# Editing a nanobody against a methyltransferase DNA-binding domain

A histidine sits on a helix at this binding site, with a leucine, a proline and a methionine close behind it in the chain. It belongs to our target, a methylated-DNA-[protein]-cysteine S-methyltransferase DNA binding domain-containing protein from the bacterial candidate phyla.

The target sequence: MPVDSFSERVIRVIGKIPKGKAATYGQIAAMVYSPRAARMVGQVLRHLPRRMTAPWHRVINSKGMISIENLNVPKPEQARRLQEEGIAVSFRDGNYWVDLKKYLWNPK

The starting binder, a 115-residue nanobody: QVQLQESGGGLVQAGGSLRLSCAASGSIASADWITWYRQAPGKQREWVATMLKSGATHYASSVEGRFTLSRDNAKNTVYLQMNSLKPEDTAVYYCNLVRNGRSYWGQGTQVTVSS

This is the structural model for those sequences.
């Protein structure tokens, strides 16, 4: 019997991110026991349908920046969704930023 | 590089069935995932179904219960069995394969469901 695929594990972990919190690609990778696979988490979010990766908008990079853009969901839309959840998002030098010290998800 | 060729489309009456094929030029077992999309004239491309590397399948709610993904690793082919077809299923169906961060697309196959 094959075990859960990397993508299945990533989808499951992303689904647990609480409203009002954010997670990093590296954090997701570590939580699926593949700590060097942040790039592969990015591939999941870039290429799989948004319905399979919800709440995908809560995943940002380790600097707190919105860095992945789905073809049909531009960066301003991700920023808007975070703001609706009470997460402060600033815009600076063409990029959207979240204060990870304040909003990073801290799972048990 | 992976080349994909869809086939099996055609004209069918509502309530009928079709089986689409997506043949790959390389190993389909090594793909991270394989997805069918469809696009009707004047509409945005719509997700239909995805098979993950493990074989697990996911479907859009509009097709769940009617469409079934399967694969034959020996033939490097993924299948989309489409049952209980509706006129709303009329579209060009595209196969998409992702492997190692690279996305590959077929040319599409036309499915037309008449009332």
């Amino acid at each position: 019997m094959p075990v859960d695929s990397f993508s299945e594990r990533v989808i499951r972990v992303i689904g647990k991110i609480p409203k009002g919190k954010a997670a990093t690609y590296g954090q997701i990778a570590a939580m699926v026991y593949s700590p060097r696979a942040a790039r592969m988490v990015g591939q999941v979010l870039r290429h799989l349908p948004r319905r399979m990766t919800a709440p995908w908008h809560r995943v940002i990079n380790s600097k707190g920046m919105i860095s992945i853009e789905n073809l049909n969901v531009p960066k301003p839309e991700q920023a808007r969704r975070l703001q609706e959840e009470g997460i402060a998002v600033s815009f600076r030098d063409g990029n959207y930023w979240v204060d990870l010290k304040k909003y990073l998800w801290n799972p048990k | 590089q992976v080349q994909l060729q869809e086939s099996g489309g055609g004209l069918v009456q509502a309530g009928g069935s079709l089986r689409l094929s997506c043949a790959a030029s390389g190993s389909i077992a090594s793909a991270d995932w394989i997805t069918w999309y469809r696009q009707a004239p004047g509409k945005q491309r719509e997700w239909v179904a995805t098979m993950l590397k493990s074989g697990a399948t996911h479907y859009a709610s509009s097709v769940e219960g009617r469409f079934t993904l399967s694969r034959d690793n020996a033939k490097n082919t993924v299948y989309l069995q489409m049952n209980s077809l509706k006129p709303e299923d009329t579209a060009v169906y595209y196969c998409n394969l992702v492997r190692n961060g690279r996305s590959y697309w077929g040319q599409g196959t036309q499915v037309t469901v008449s009332s």

Numbering runs sequentially along each chain, with no antibody scheme. Every complex here is modelled, and every outcome is computed rather than measured.

At the start, the binder's Trp33, in the first binding loop (CDR1), lies against target His47 and its neighbours. CDR2 meets target Glu8 and Met52, while the binder's framework Trp47 covers target Pro49, Arg51 and Met52. Each round edits the parent sequence, meaning the best design so far.

Round 1. Problem: Is predicted binding lower or higher after T50S? Solution: Much lower. In CDR2, Thr50 rests against target Met52, and with serine the binder has no reliable placement. Serine keeps the hydroxyl but lacks the methyl group, which suggests that this small nonpolar surface matters beside the methionine.

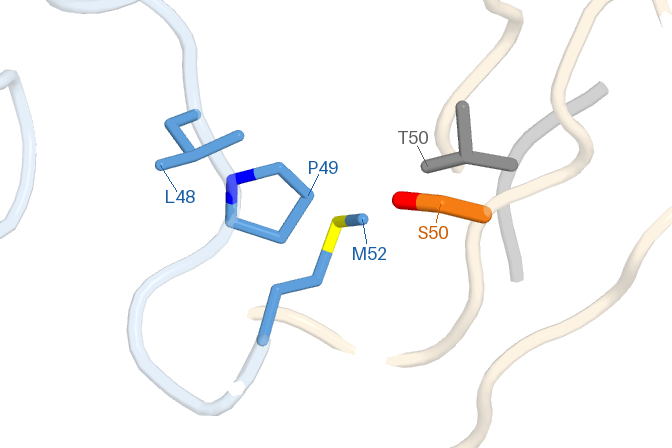
T50S, with the old side chain in gray, the new one in orange, and target Leu48, Pro49 and Met52 in blue. In every panel, a dashed line is a polar contact in that particular model; the description keeps to bonds found in a majority of the models.

Round 2. Problem: If I introduce T50K and L52V, does predicted binding go down? Solution: Yes, it drops steeply. Both original CDR2 residues touch target Met52, and binder Leu52 also reaches target Glu8. The variant's position is uncertain. A charge beside methionine or a shorter hydrophobic side chain could each be responsible.

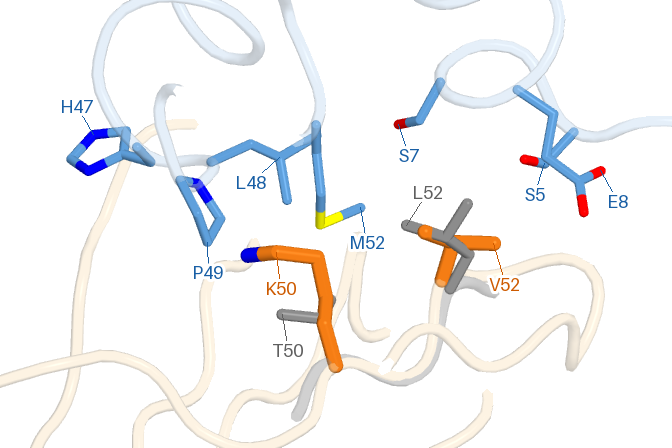
T50K and L52V, overlaid on the parent pose, near target Glu8, Leu48 and Met52.

Round 3. Problem: Do S54R and A56S improve predicted recognition of the target? Solution: No, it worsens greatly. In CDR2, Ser54 hydrogen bonds to target Glu8, which the binder's Ala56 only grazes. No dependable complex emerges afterwards, perhaps because this parent sequence has too little grip elsewhere to absorb a disturbance of that bond.

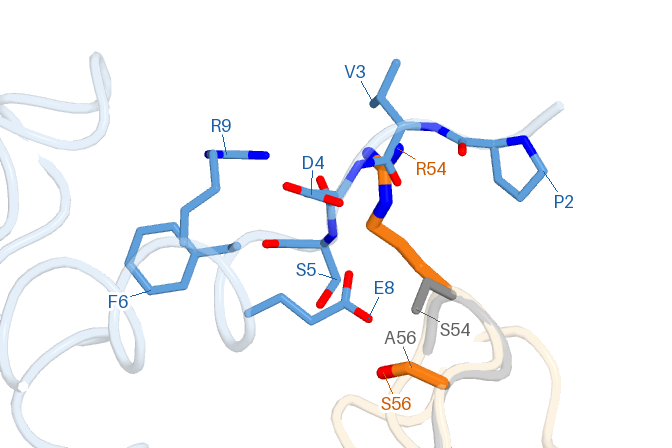
S54R and A56S, overlaid on the parent pose, near target Val3, Asp4, Ser5 and Glu8.

Round 4. Problem: Is modelled binding lower or higher after Y59F and V98A? Solution: Far lower. Tyr59 in CDR2 just brushes target Arg51, while Val98 in CDR3 leans on target His47. The variant cannot be placed with confidence. Trimming the valine may remove useful packing, but the lost tyrosine hydroxyl could also contribute.

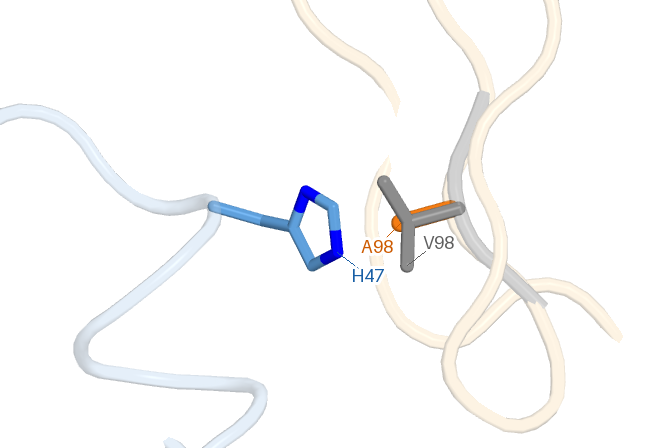
V98A, overlaid on the parent pose, beside target His47.

Round 5. Problem: If I introduce N100D, does computed binding go down? Solution: Yes, it drops. Asn100 in CDR3 has no lasting contact with the target, yet making it a negatively charged aspartate leaves the binding geometry in doubt. The contacts do not explain this result.

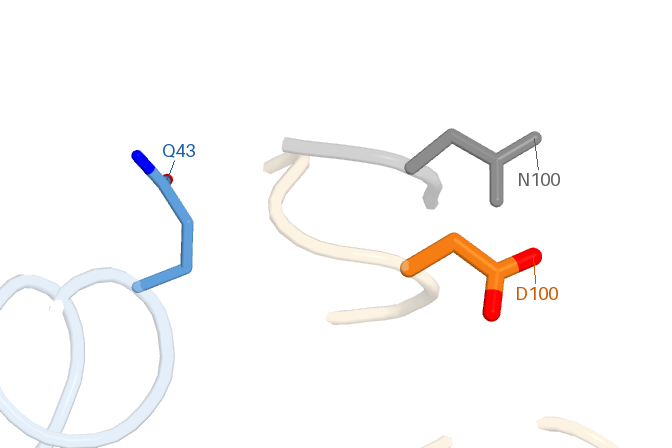
N100D, shown with target Gln43.

Round 6. Problem: Do D32Y and Y59D confer better predicted recognition? Solution: No, it becomes much worse. Asp32 in CDR1 skims target Met40, and Tyr59 in CDR2 skims target Arg51. With such faint contacts before and no trustworthy pose after, neither edit can be singled out. The starting design is still the parent sequence.

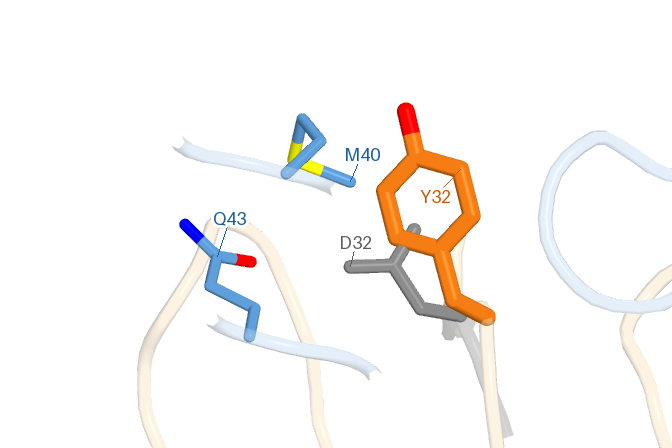
D32Y, overlaid on the parent pose, near target Met40 and Gln43.

Round 7. Problem: Is predicted binding lower or higher after G101W? Solution: Higher. Gly101 in CDR3 hardly reaches target Gln43 and His47. Tryptophan spreads across target Met40, Gln43, Val44 and His47, and adds a backbone hydrogen bond with that histidine. Binder Trp33 loses its contact with target Val44, and binder Val98 eases off target His47, but covering the helix with a broad ring apparently outweighs both losses. G101W joins the parent sequence.

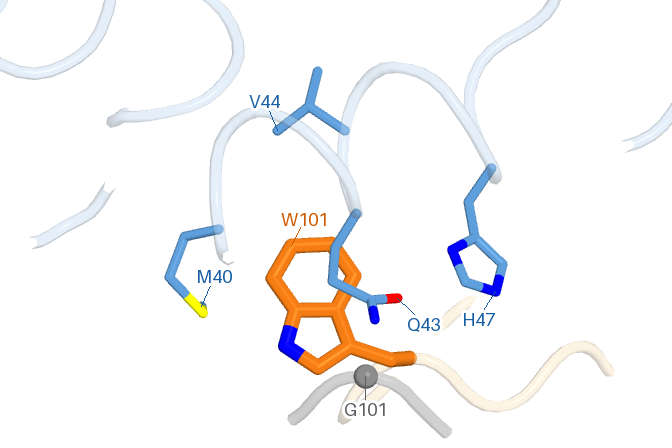
G101W, shown with target Met40, Gln43, Val44 and His47.

Round 8. Problem: If I introduce S54R and A56S into this new parent sequence, does predicted binding go down? Solution: No, it holds about steady. Binder position 54 gives up its hydrogen bond to target Glu8 and, as arginine, lies against target Val3 and Ser5. Binder Ser56 takes over the bond. The same pair is very costly in round 3, so Trp101 seems to make the binder more tolerant. The pair is not kept.

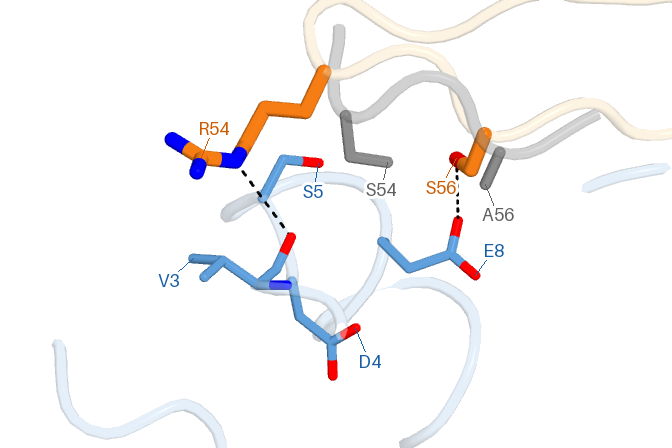
S54R and A56S, shown with target Val3, Asp4, Ser5 and Glu8.

Round 9. Problem: Do W33L and W101Y improve modelled recognition? Solution: No, it worsens sharply. Binder Trp33 presses on target His47 and Leu48, and binder Trp101 covers the target helix from Met40 to His47. With both rings replaced, no convincing pose appears. Smaller side chains probably cover too little, though the two effects cannot be separated.

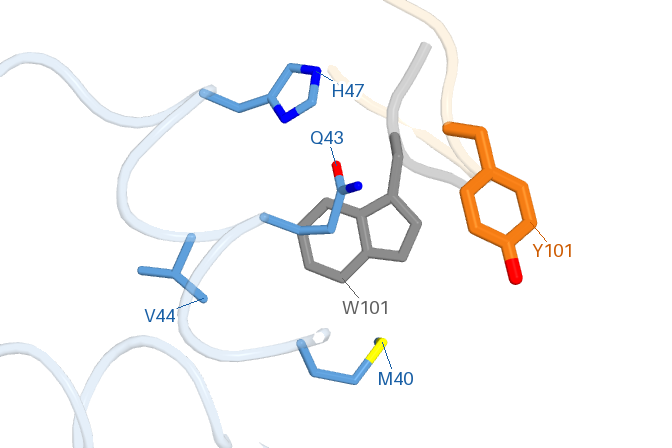
W101Y, overlaid on the parent pose, near target Met40, Gln43, Val44 and His47.

Round 10. Problem: Is expected binding lower or higher after W33L and H58N? Solution: Much lower. The binder gives up the tryptophan facing target His47 and Leu48, along with the CDR2 histidine lying against target Met52, and its placement becomes unreliable. W33L is common to this loss and the previous one, which casts suspicion on it without isolating it.

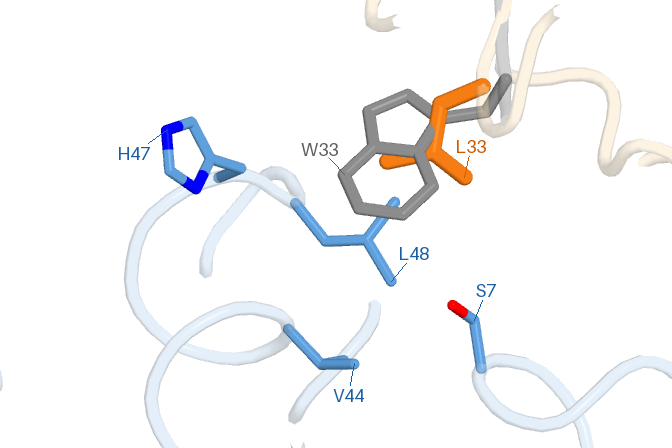
W33L, overlaid on the parent pose, near target Ser7, Val44, His47 and Leu48.

Round 11. Problem: If I introduce L52F and R102K, does predicted binding go down? Solution: No, it goes up a great deal. In this parent sequence, Leu52 in CDR2 contacts only target Glu8. Phenylalanine keeps that contact and also reaches target Ile11, Leu48 and Met52, a nonpolar cluster well suited to an aromatic ring. CDR3 position 102 makes no persistent contact before or after, so L52F is the likelier cause, although it is not tested alone. Both edits are carried forward.

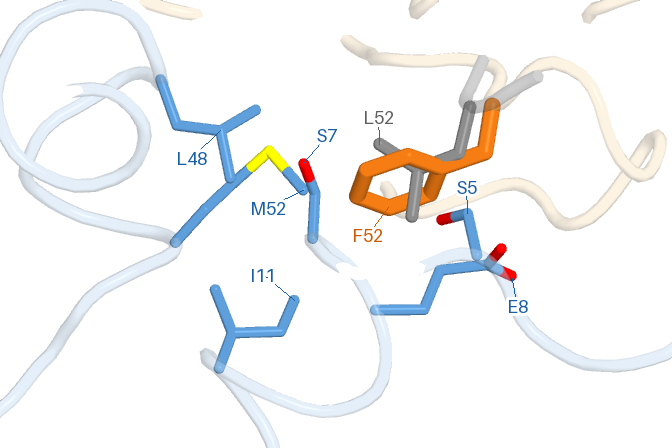
L52F, shown with target Glu8, Ile11, Leu48 and Met52.

Round 12. Problem: Does V98T confer improved computed recognition? Solution: No, recognition worsens. Valine and threonine at this CDR3 position both make only glancing contact with target His47, so the contacts offer no clear explanation. Since their shapes are similar, the position may simply prefer a nonpolar side chain.

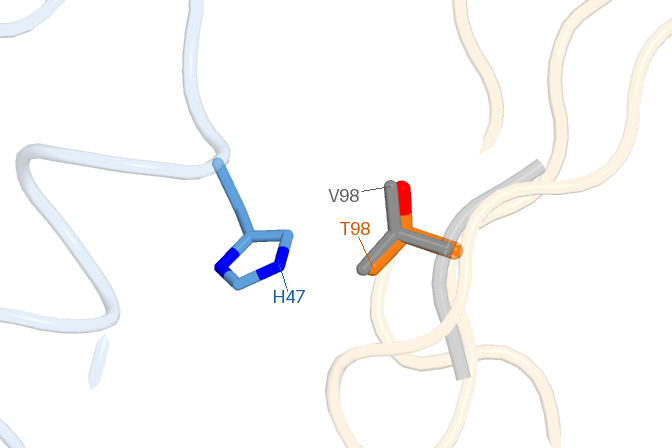
V98T, shown with target His47.

Round 13. Problem: Is predicted binding lower or higher after W33Q and F52R? Solution: Far lower. Binder Trp33 meets target Ser7, His47 and Leu48, while binder Phe52 meets target Glu8, Ile11, Leu48 and Met52. The variant has no well-defined pose. Arginine could in principle pair with the glutamate, but two polar replacements probably suit the surrounding hydrophobic surface poorly.

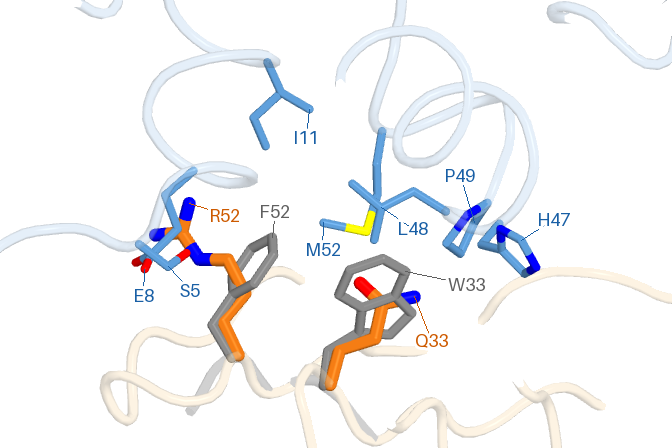
W33Q and F52R, overlaid on the parent pose, near target Glu8, Ile11, His47, Leu48 and Met52.

Round 14. Problem: If I introduce W33T and W101H, does modelled binding go down? Solution: Yes, it falls a long way. Both binder tryptophans touch target His47, and without them the complex is uncertain. Histidine retains a ring, but a smaller and more polar one. As in round 9, lost surface at either position could be the cause.

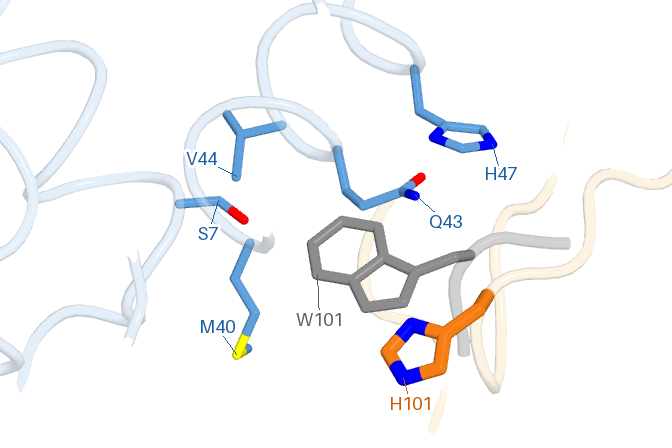
W101H, overlaid on the parent pose, near target Met40, Gln43, Val44 and His47.

Round 15. Problem: Do W33D and T35R improve predicted recognition? Solution: No, it is far worse. In CDR1, Thr35 scarcely meets target Pro49, whereas arginine lies against it and hydrogen bonds to the backbone of target His47. However, binder Asp33 holds none of the tryptophan's contacts. Binder Phe52 also loses target Leu48, and binder Trp101 loses its backbone hydrogen bond. The gains, including a contact between binder Ser54 and target Asp4, appear too small to compensate.

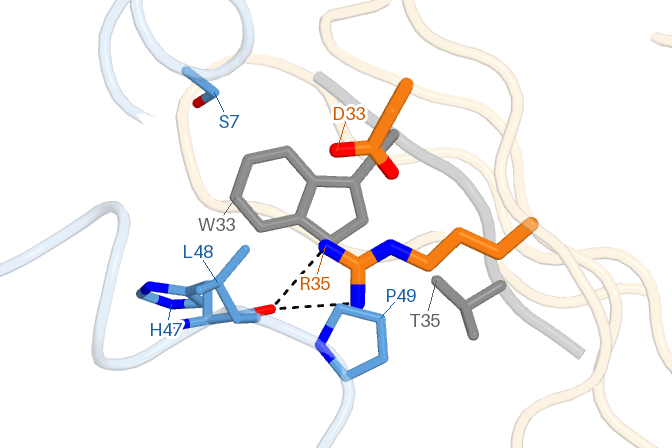
W33D and T35R, shown with target Ser7, His47, Leu48 and Pro49.

Round 16. Problem: Is computed binding lower or higher after T35Q and S54D? Solution: Much lower. Binder Thr35 sits at the edge of target Pro49, and binder Ser54 hydrogen bonds to target Glu8. The variant finds no reliable fit. Aspartate may be repelled by target Asp4 and Glu8, though the longer glutamine could also interfere.

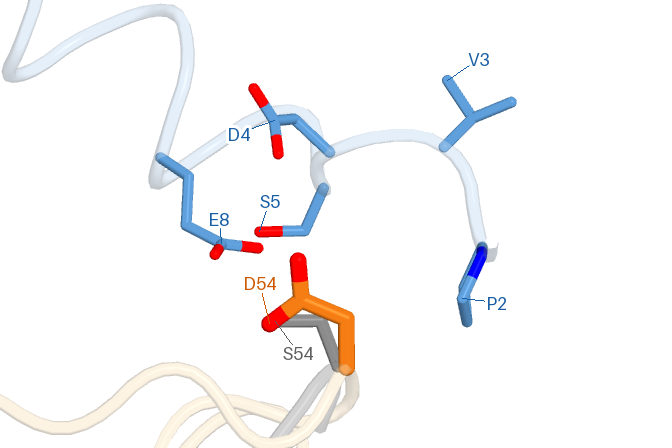
S54D, overlaid on the parent pose, near target Asp4, Ser5 and Glu8.

Round 17. Problem: If I introduce D32Y alone, does predicted binding go down? Solution: No, it goes up. Asp32 in CDR1 has no stable target contact here, while tyrosine settles against target Val3, plausibly adding nonpolar packing. CDR2 contacts shift too: Phe52 and Lys53 now touch target Asp4, and Ser54 forms a backbone hydrogen bond with it. In exchange, binder Phe52 leaves target Ile11 and binder Ser54 releases target Glu8. The loss in round 6 may therefore reflect Y59D or the earlier background. D32Y enters the parent sequence.

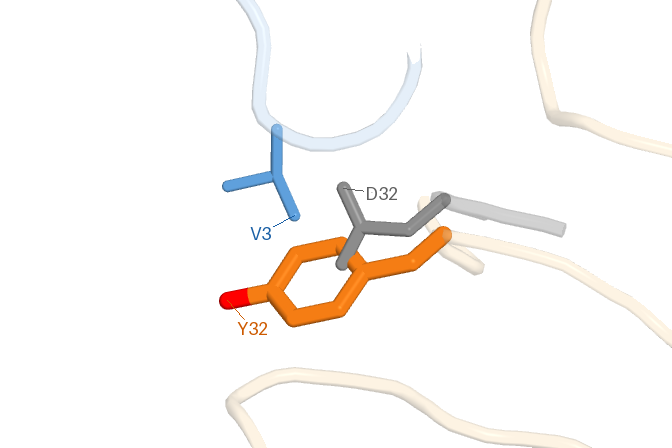
D32Y, shown with target Val3.

Round 18. Problem: Does W33I confer improved modelled recognition? Solution: No, recognition worsens severely. Replacing the CDR1 ring that meets target Ser7, His47 and Leu48 leaves the binder without a credible pose. This edit isolates position 33, and it suggests that hydrophobicity is not enough without tryptophan's broad, flat face.

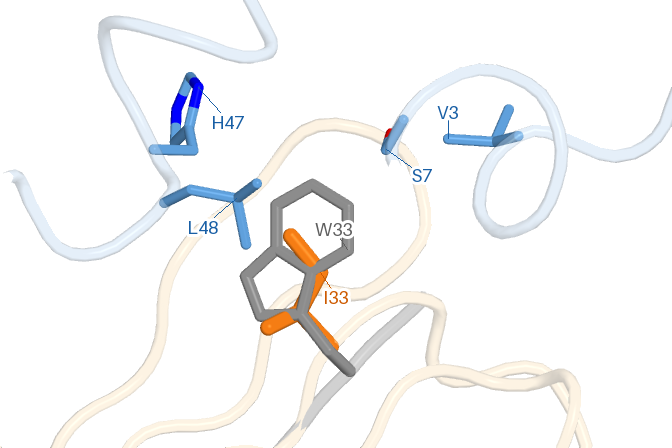
W33I, overlaid on the parent pose, near target Val3, Ser7, His47 and Leu48.

Round 19. Problem: Is predicted binding lower or higher after K53R? Solution: Neither; it is essentially the same. Lysine and arginine at this CDR2 position both rest against target Asp4. Each is long and positively charged, so they probably do the same job. The parent sequence keeps lysine.

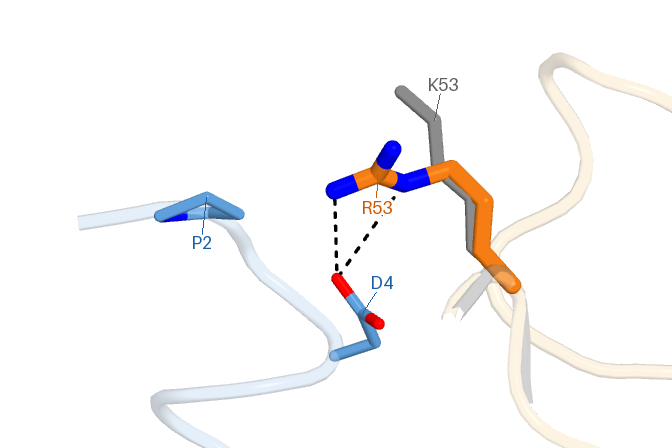
K53R, shown with target Pro2 and Asp4.

The best design comes from round 17. It carries D32Y, L52F, G101W and R102K, has a confidently modelled interface, and is predicted to bind far better than the start.

Its sequence: QVQLQESGGGLVQAGGSLRLSCAASGSIASAYWITWYRQAPGKQREWVATMFKSGATHYASSVEGRFTLSRDNAKNTVYLQMNSLKPEDTAVYYCNLVRNWKSYWGQGTQVTVSS

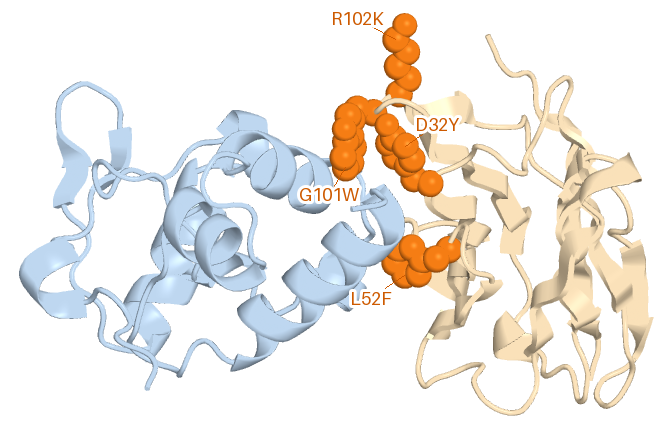
The whole final complex, with the target in pale blue, the binder in pale orange, and side chains that differ from the start as orange spheres.

So what does this target want from a binder? The predictions favor large aromatic side chains around target His47. Binder Trp33 covers that histidine along with target Ser7 and Leu48, while binder Trp101 spans the target helix from Met40 to His47 and reaches target Val3. Binder Tyr32 adds another ring against that valine, and binder position 98 does better as valine than as threonine.

Around target Met52, the favored design brings together binder Trp47, Thr50, Phe52 and His58, with framework Tyr37 against nearby target Pro49. The acidic target residues Asp4 and Glu8 are met by a positive side chain at binder position 53 and hydrogen bonds from binder Ser54 and His58.

The predictions argue most clearly against replacing binder Trp33, since every variant lacking it fares far worse. They also disfavor trimming binder Thr50 to serine or putting aspartate at binder position 100. Paired edits suggest, less firmly, avoiding smaller rings at binder position 101, charges facing target Met52, and aspartate beside the target's acidic residues.